Researcher: How does an antibody grip a surface where a tryptophan and small hydrophobic side chains lie among charged groups that prefer water? That is the problem at this site on a DUF2007 domain-containing protein from Alistipes.

The target sequence is: MQDEKMAVLAEYNTITEAEISKSMLDSAGIWSTIHNEYMSSIYPIGTMPARLIVREEDLEKARTLLQHR

The starting antibody Fv is: VH: QVQLVQSGAEVKKPGSSVKVSCKASGYNFELQQHSWVRQAPGQGLEYLGYIMAKLDDTNYNEKFKGRVTITADKSTSTAYMELSSLRSEDTAVYYCARGLNSDSPNPPPPVWGQGTMVTVSS VL: DVVMTQSPLSLPVTLGQPASISCRSSQSLVLLDGNNYLNWFQQRPGQSPRRLIYKASNRDSGVPDRFSGSGSGTDFTLKISRVEAEDVGVYYCMQDRSSLYTFGQGTKLEIK

The two are predicted to dock like this:
Amino acid sequence: MQDEKMAVLAEYNTITEAEISKSMLDSAGIWSTIHNEYMSSIYPIGTMPARLIVREEDLEKARTLLQHR
Amino acid sequence: QVQLVQSGAEVKKPGSSVKVSCKASGYNFELQQHSWVRQAPGQGLEYLGYIMAKLDDTNYNEKFKGRVTITADKSTSTAYMELSSLRSEDTAVYYCARGLNSDSPNPPPPVWGQGTMVTVSS
Amino acid sequence: DVVMTQSPLSLPVTLGQPASISCRSSQSLVLLDGNNYLNWFQQRPGQSPRRLIYKASNRDSGVPDRFSGSGSGTDFTLKISRVEAEDVGVYYCMQDRSSLYTFGQGTKLEIK
């Protein structure tokens, strides 16, 4: 089984905020991706959320890492 | 300058343990993943595991579970790898490396230590 | 574990000629972001390894243009367009799709 369960770690108002958190996850070796294209059609301009997605198994580690920012 | 400096060569008897150190400089040690990789003479690279010091997060190759322990000392920016119950097959150069993962969009190149030869002979 | 299989294991090449090294994984190396988590390393005689390529096709800083990576899913290739004397060494693929990284067996490149 190669497909893994994914989870939303956090939601941000901008891609830039999501990228900052992703950078911290990257250095720790926690895979993540930023997902916001699907959501753009239902939000007003300037309020588009960017979701930071991780593997479900990494969710707690990722939360702990980001709390120490 | 970003650098990893490893402890010196070791000669060990079967059944004993070895602990190799890897001292980092030039970056924020605790926020980076540090890996251990070994290479037996004339053989390929073999992954042992990693530590991420800030979270004390470790992951080990199952081949070595129960024999390998990877630790870090944040105050000295030093990672350690300890291999117990040594056998002749454990004779190898042991490398530490920072940043073998490529999760970042533009991951900086990995940094490798110089290697530590561990010889296991009776 | 993700098994990485390289071919050939020994690759004698004439200076100035192209070289090609294959790497096959037991599982797809693609994640949700569409990237292939396959890396190529070079180890020159007596030296620590050096990454050449990350995410299948991206060259690291300082790596000559004659090195290129390609492939997706489970099949990947490292190419050297014109082999130079300094390219002698052993080349390894490595996957970092999973947190337990695994290497291929290595391909020893020699000048014949």
């Amino acid at each position: 089984m190669q497909d893994e369960k994914m989870a939303v770690l956090a939601e941000y108002n901008t891609i830039t905020e999501a990228e900052i958190s992703k950078s911290m996850l990257d250095s720790a070796g926690i895979w993540s991706t930023i997902h916001n294209e699907y959501m753009s059609s239902i939000y007003p301009i300037g309020t588009m959320p960017a979701r930071l997605i991780v593997r479900e198994e990494d969710l707690e580690k990722a939360r702990t890492l980001l709390q120490h920012r | 300058q970003v650098q990893l400096v490893q402890s010196g060569a070791e000669v060990k008897k079967p059944g004993s343990s070895v602990k190799v150190s890897c001292k980092a400089s030039g970056y924020n040690f605790e926020l980076q993943q540090h890996s251990w990789v070994r290479q037996a003479p004339g053989q390929g690279l073999e992954y042992l595991g990693y530590i991420m010091a800030k979270l004390d997060d470790t992951n080990y190759n199952e081949k070595f579970k129960g024999r390998v322990t990877i630790t870090a000392d944040k105050s000295t920016s030093t990672a350690y790898m300890e291999l117990s119950s040594l056998r002749s097959e454990d004779t190898a150069v042991y490398y530490c490396a920072r940043g073998l993962n490529s999760d970042s969009p533009n991951p900086p190149p990995p940094v490798w230590g110089q290697g530590t030869m561990v010889t296991v002979s009776s | 574990d993700v098994v990485m299989t390289q071919s050939p294991l020994s690759l004698p090449v004439t200076l100035g000629q192209p070289a090609s090294i294959s790497c096959r994984s037991s599982q797809s190396l693609v994640l949700l972001d569409g990237n292939n988590y396959l890396n190529w390393f070079q180890q020159r005689p007596g030296q620590s390894p050096r990454r050449l390529i990350y995410k299948a096709s991206n060259r690291d800083s300082g790596v000559p243009d004659r090195f290129s990576g390609s492939g997706s899913g489970t099949d990947f290739t490292l190419k050297i367009s014109r082999v130079e004397a300094e390219d002698v060494g052993v080349y390894y693929c490595m996957q970092d799709r999973s947190s337990l990284y695994t290497f291929g067996q290595g391909t020893k490149l020699e000048i014949k």

Modeller: All the structures and changes in binding here are predictions, not measurements. Numbering runs sequentially along each chain, not by an antibody scheme. Each candidate is compared with the parent sequence, the best design so far.

Researcher: Characterise the binding outcome of heavy-chain Met52→Leu, in CDR-H2.

Modeller: Predicted binding improves, and the edit joins the parent sequence. Both side chains rest against target Ala28, so the contacts alone do not explain the gain. The less flexible leucine may fit there at a lower entropic cost.

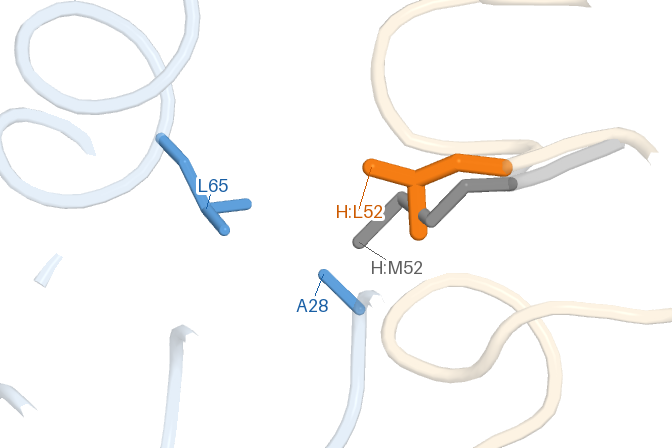
Heavy-chain Met52→Leu with target Ala28 and Leu65, showing the old side chain in gray, the new in orange and the target's residues in blue. In every panel, a dashed line is a polar contact in that particular model; the text follows the consensus of the predictions, so the two can differ.

Researcher: Does heavy-chain Gln32→Asn, in CDR-H1, leave binding unchanged?

Modeller: No, computed binding goes up, and this edit is carried forward too. Either amide only grazes target Ser27, but neighbouring heavy-chain Gln33 gains contact with target Ala28. The shorter side chain may help the loop settle.

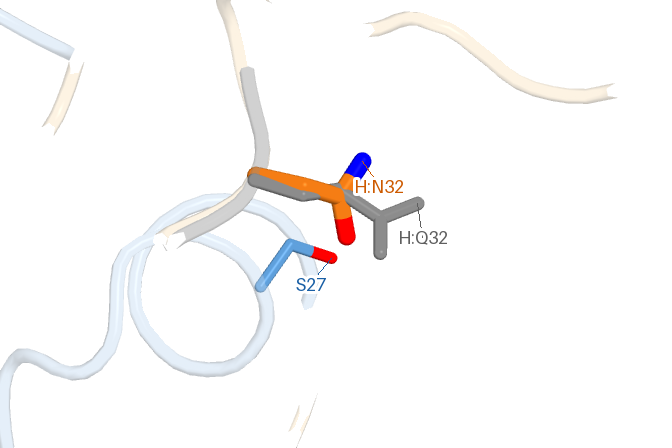
Heavy-chain Gln32→Asn with target Ser27.

Researcher: What happens to binding with light-chain Leu31→Gly, in CDR-L1?

Modeller: It is predicted to fall, so leucine stays. Leucine lies against target Trp31, whereas glycine makes no lasting target contact. Heavy-chain Leu31 gains a backbone hydrogen bond with target Ala28, apparently too little to repay the lost hydrophobic cover.

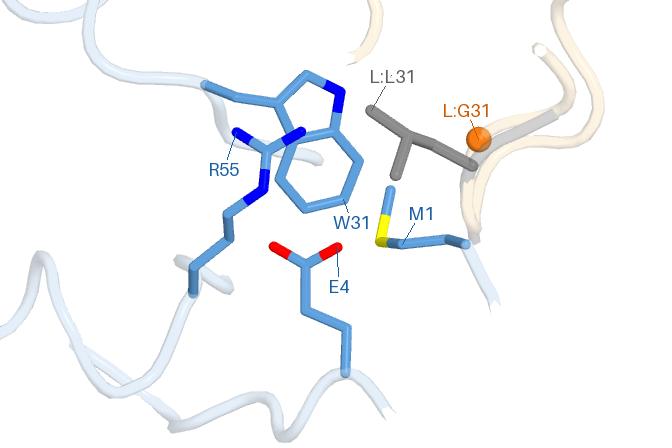
Light-chain Leu31→Gly with target Glu4, Trp31 and Arg55.

Researcher: True or false: the heavy-chain Leu55→Phe candidate binds less tightly than the parent sequence.

Modeller: True, far less tightly in the prediction, and the edit is dropped. This CDR-H2 leucine nestles against Lys61, Thr64 and Leu65 on a target helix. With phenylalanine, the antibody cannot be placed reliably. The ring may be too bulky for that spot.

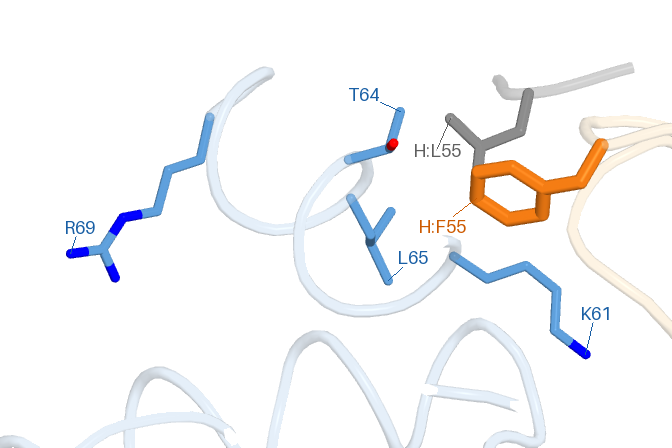
Heavy-chain Leu55→Phe with target Lys61, Thr64 and Leu65.

Researcher: How would you characterise heavy-chain Leu52→Asn?

Modeller: Modelled binding is severely impaired, so leucine remains. Leucine touches target Ala28, while the asparagine candidate has no dependable bound structure. The two are similar in size, which suggests that a polar amide is poorly suited to covering alanine's methyl group.

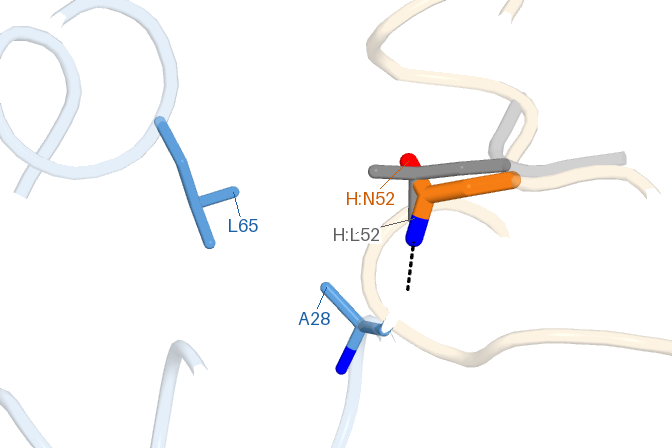
Heavy-chain Leu52→Asn with target Ala28 and Leu65.

Researcher: Is binding unchanged by light-chain Leu31→Phe?

Modeller: No, predicted binding drops sharply, and the parent sequence stands. The complex becomes too uncertain to say what replaces leucine's contact with target Trp31. Since glycine also loses ground, this position seems to need hydrophobic bulk of moderate size.

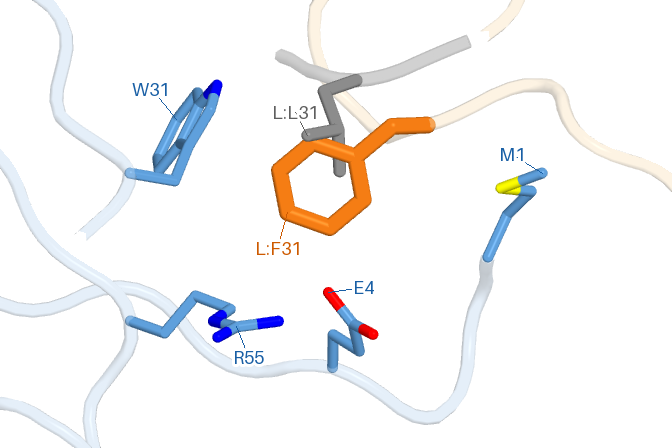
Light-chain Leu31→Phe with target Glu4, Trp31 and Arg55.

Researcher: What does light-chain Tyr37→Leu, in CDR-L1, do to binding?

Modeller: It is expected to weaken greatly, so tyrosine is kept. Tyrosine both presses against target Trp31 and hydrogen-bonds to it. Leucine has neither ring nor hydroxyl, and its candidate yields no trustworthy arrangement. Either loss could matter, and this edit cannot separate them.

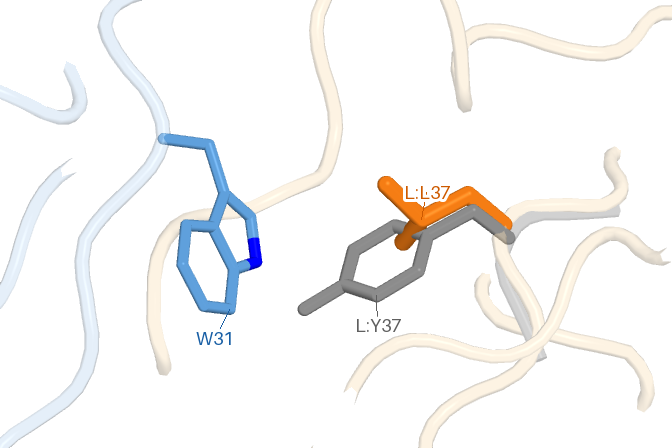
Light-chain Tyr37→Leu, laid onto the parent sequence's pose, with target Trp31.

Researcher: True or false: heavy-chain Asp103→Tyr, in CDR-H3, loosens binding.

Modeller: False; predicted binding is far tighter, and this candidate becomes the parent sequence. Aspartate touches target Asp26 and Trp31, putting its negative charge near that of Asp26. Tyrosine keeps both contacts, adds target Gly29 and Ile30, and makes a backbone hydrogen bond with target Lys22. Elsewhere, heavy-chain Gln33 gains contact with target Gly29 as heavy-chain Asn101 loses it, and light-chain Leu31 reaches target Arg55. Relieved repulsion and broader packing probably both contribute.

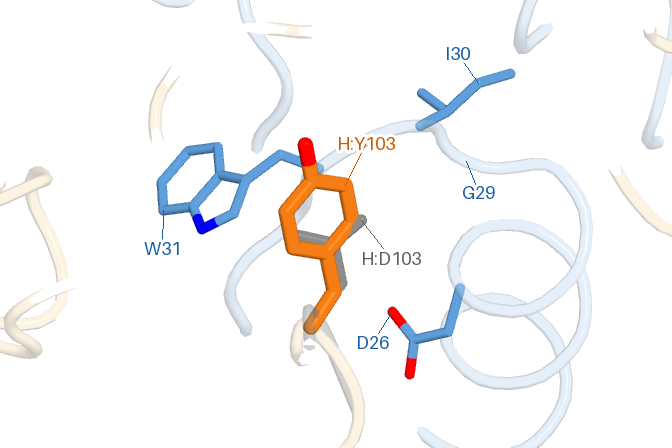
Heavy-chain Asp103→Tyr with target Asp26, Gly29, Ile30 and Trp31.

Researcher: Describe the outcome of heavy-chain Leu52→Val.

Modeller: Computed binding is about the same, so leucine stays. In the current parent sequence it touches target Ala28 and Leu65, while valine reaches only Ala28. Heavy-chain Lys54 also loses contact with target Leu65, and heavy-chain Leu55 with target Lys61. A branched hydrophobic group against Ala28 seems sufficient.

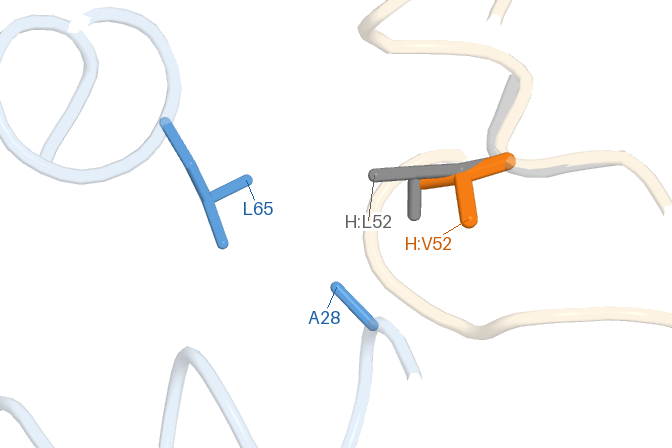
Heavy-chain Leu52→Val with target Ala28 and Leu65.

Researcher: Does light-chain Leu32→Phe, in CDR-L1, leave binding unchanged?

Modeller: Yes, essentially, in the prediction, and the edit is not adopted. Both residues meet target Met6 and Trp31, but phenylalanine gives up target His35. New contacts may compensate: heavy-chain Pro105 with target Lys22, and light-chain Asp33 with target Thr33.

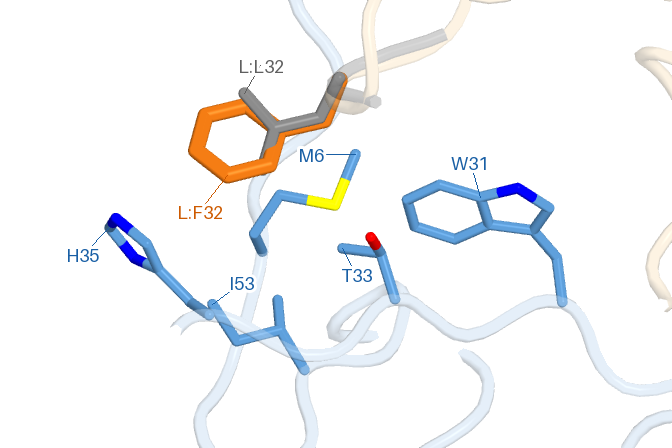
Light-chain Leu32→Phe with target Met6, Trp31, Thr33 and His35.

Researcher: What happens to binding with light-chain Arg97→Tyr, in CDR-L3?

Modeller: It is expected to stay put, and arginine remains. Arginine forms a salt bridge with target Glu4 but sits near positively charged target Arg55. Tyrosine leans on Glu4 and keeps the backbone hydrogen bond to Arg55. Losing an attraction and a repulsion together may even out.

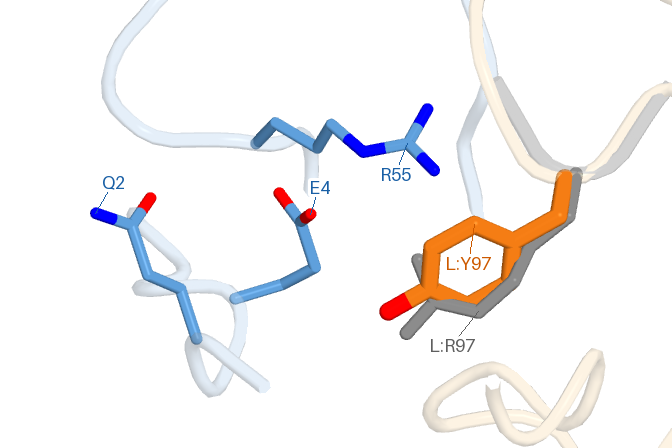
Light-chain Arg97→Tyr with target Gln2, Glu4 and Arg55.

Researcher: True or false: the heavy-chain Tyr50→Gln candidate binds less tightly than the parent sequence.

Modeller: False; modelled binding is roughly equal, and tyrosine is retained. This CDR-H2 residue only brushes target Lys61, and glutamine has no steady target contact, so there seems little to lose.

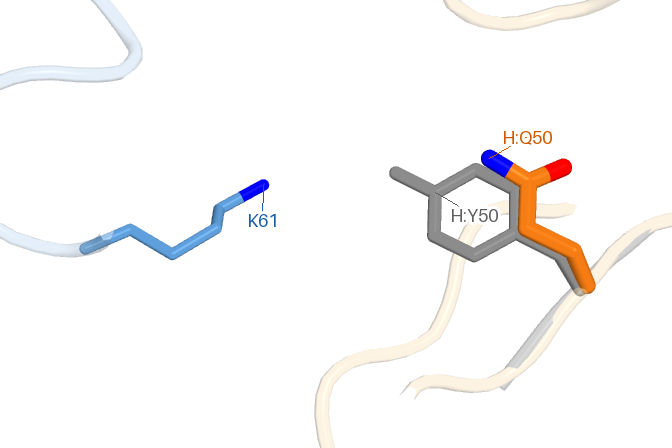
Heavy-chain Tyr50→Gln with target Lys61.

Researcher: Characterise the outcome of heavy-chain Asn101→Arg, in CDR-H3.

Modeller: Predicted binding is greatly impaired, and the edit is left out. Asparagine hydrogen-bonds to the backbone of target Asp26, whereas arginine lies against target Gly29. Heavy-chain Tyr103 loses its bond with target Lys22 and its contact with Asp26, and heavy-chain Gln33 parts from Gly29. Hydrogen bonds do appear, from heavy-chain Tyr103 to target Arg55 and from light-chain Asp33 to target Trp31, but the long, charged side chain seems to disturb the loop's fit.

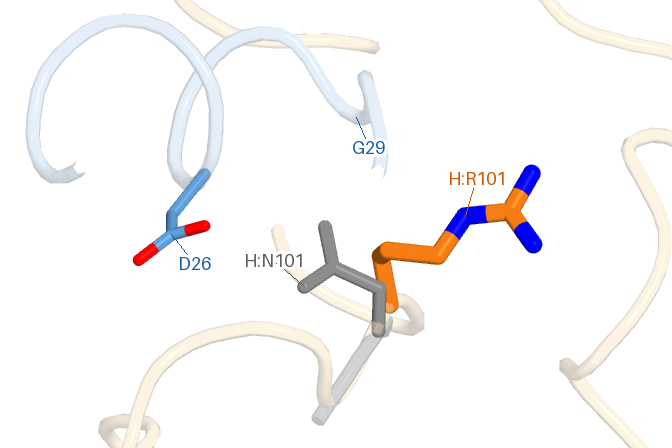
Heavy-chain Asn101→Arg with target Asp26 and Gly29.

Researcher: Does binding stay the same with heavy-chain Leu31→Met, in CDR-H1?

Modeller: Yes, computed binding holds roughly level, so the parent sequence stands. Leucine touches target Met24 and methionine touches target Leu65, plausibly an even trade of hydrophobic contacts.

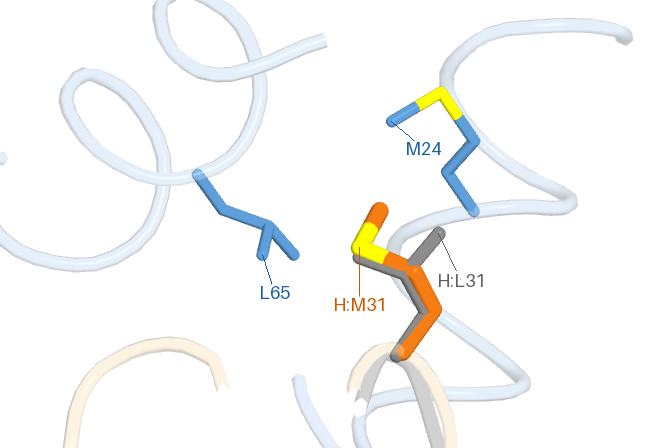
Heavy-chain Leu31→Met with target Met24 and Leu65.

Researcher: What happens to binding with heavy-chain Asn101→Ser?

Modeller: It is predicted to stay about where it is, and asparagine is kept. Serine only skims target Asp26 and Gly29, without the hydrogen bond. Heavy-chain Tyr103 loses contact with Asp26, while heavy-chain Pro105 gains one with target Lys22. The bond thus looks dispensable, suggesting that arginine's penalty comes from bulk or charge.

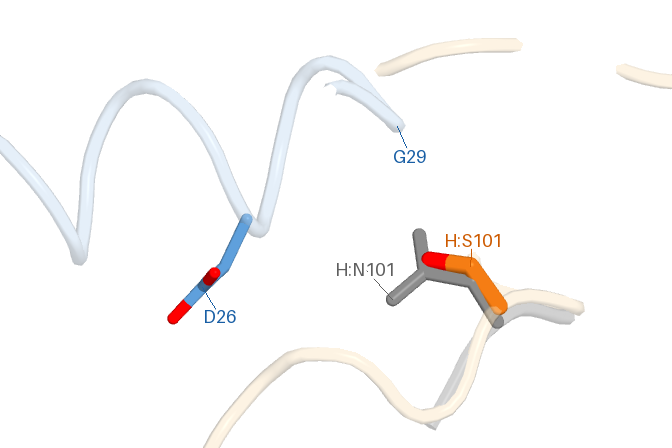
Heavy-chain Asn101→Ser with target Asp26 and Gly29.

Researcher: Which candidate ranks highest overall?

Modeller: The one carrying heavy-chain Gln32→Asn, Met52→Leu and Asp103→Tyr. Its predicted binding is far better than the starting design's, and its interface is modelled with confidence.

Its sequence is: VH: QVQLVQSGAEVKKPGSSVKVSCKASGYNFELNQHSWVRQAPGQGLEYLGYILAKLDDTNYNEKFKGRVTITADKSTSTAYMELSSLRSEDTAVYYCARGLNSYSPNPPPPVWGQGTMVTVSS VL: DVVMTQSPLSLPVTLGQPASISCRSSQSLVLLDGNNYLNWFQQRPGQSPRRLIYKASNRDSGVPDRFSGSGSGTDFTLKISRVEAEDVGVYYCMQDRSSLYTFGQGTKLEIK

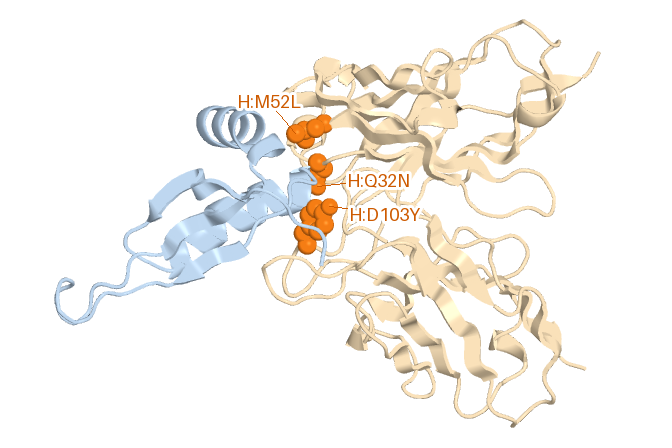
The whole final complex, with the target pale blue, the binder pale orange and the side chains that differ from the start as orange spheres.

Researcher: What does this target want from a binder?

Modeller: The predictions favor surrounding target Trp31 with a medium-sized hydrophobic residue at light-chain 31, a hydrogen-bonding aromatic at light-chain 37, and tyrosine at heavy-chain 103. Against the target's helices, they favor branched aliphatic residues: leucine or valine at heavy-chain 52, and leucine at heavy-chain 55. Asparagine is preferred to glutamine at heavy-chain 32, and a small polar residue suits heavy-chain 101. Heavy-chain 31 and 50 and light-chain 32 and 97 each tolerate the alternative considered.

They argue against a negative charge beside target Asp26, asparagine at heavy-chain 52, arginine at heavy-chain 101, glycine at light-chain 31, and phenylalanine at either light-chain 31 or heavy-chain 55.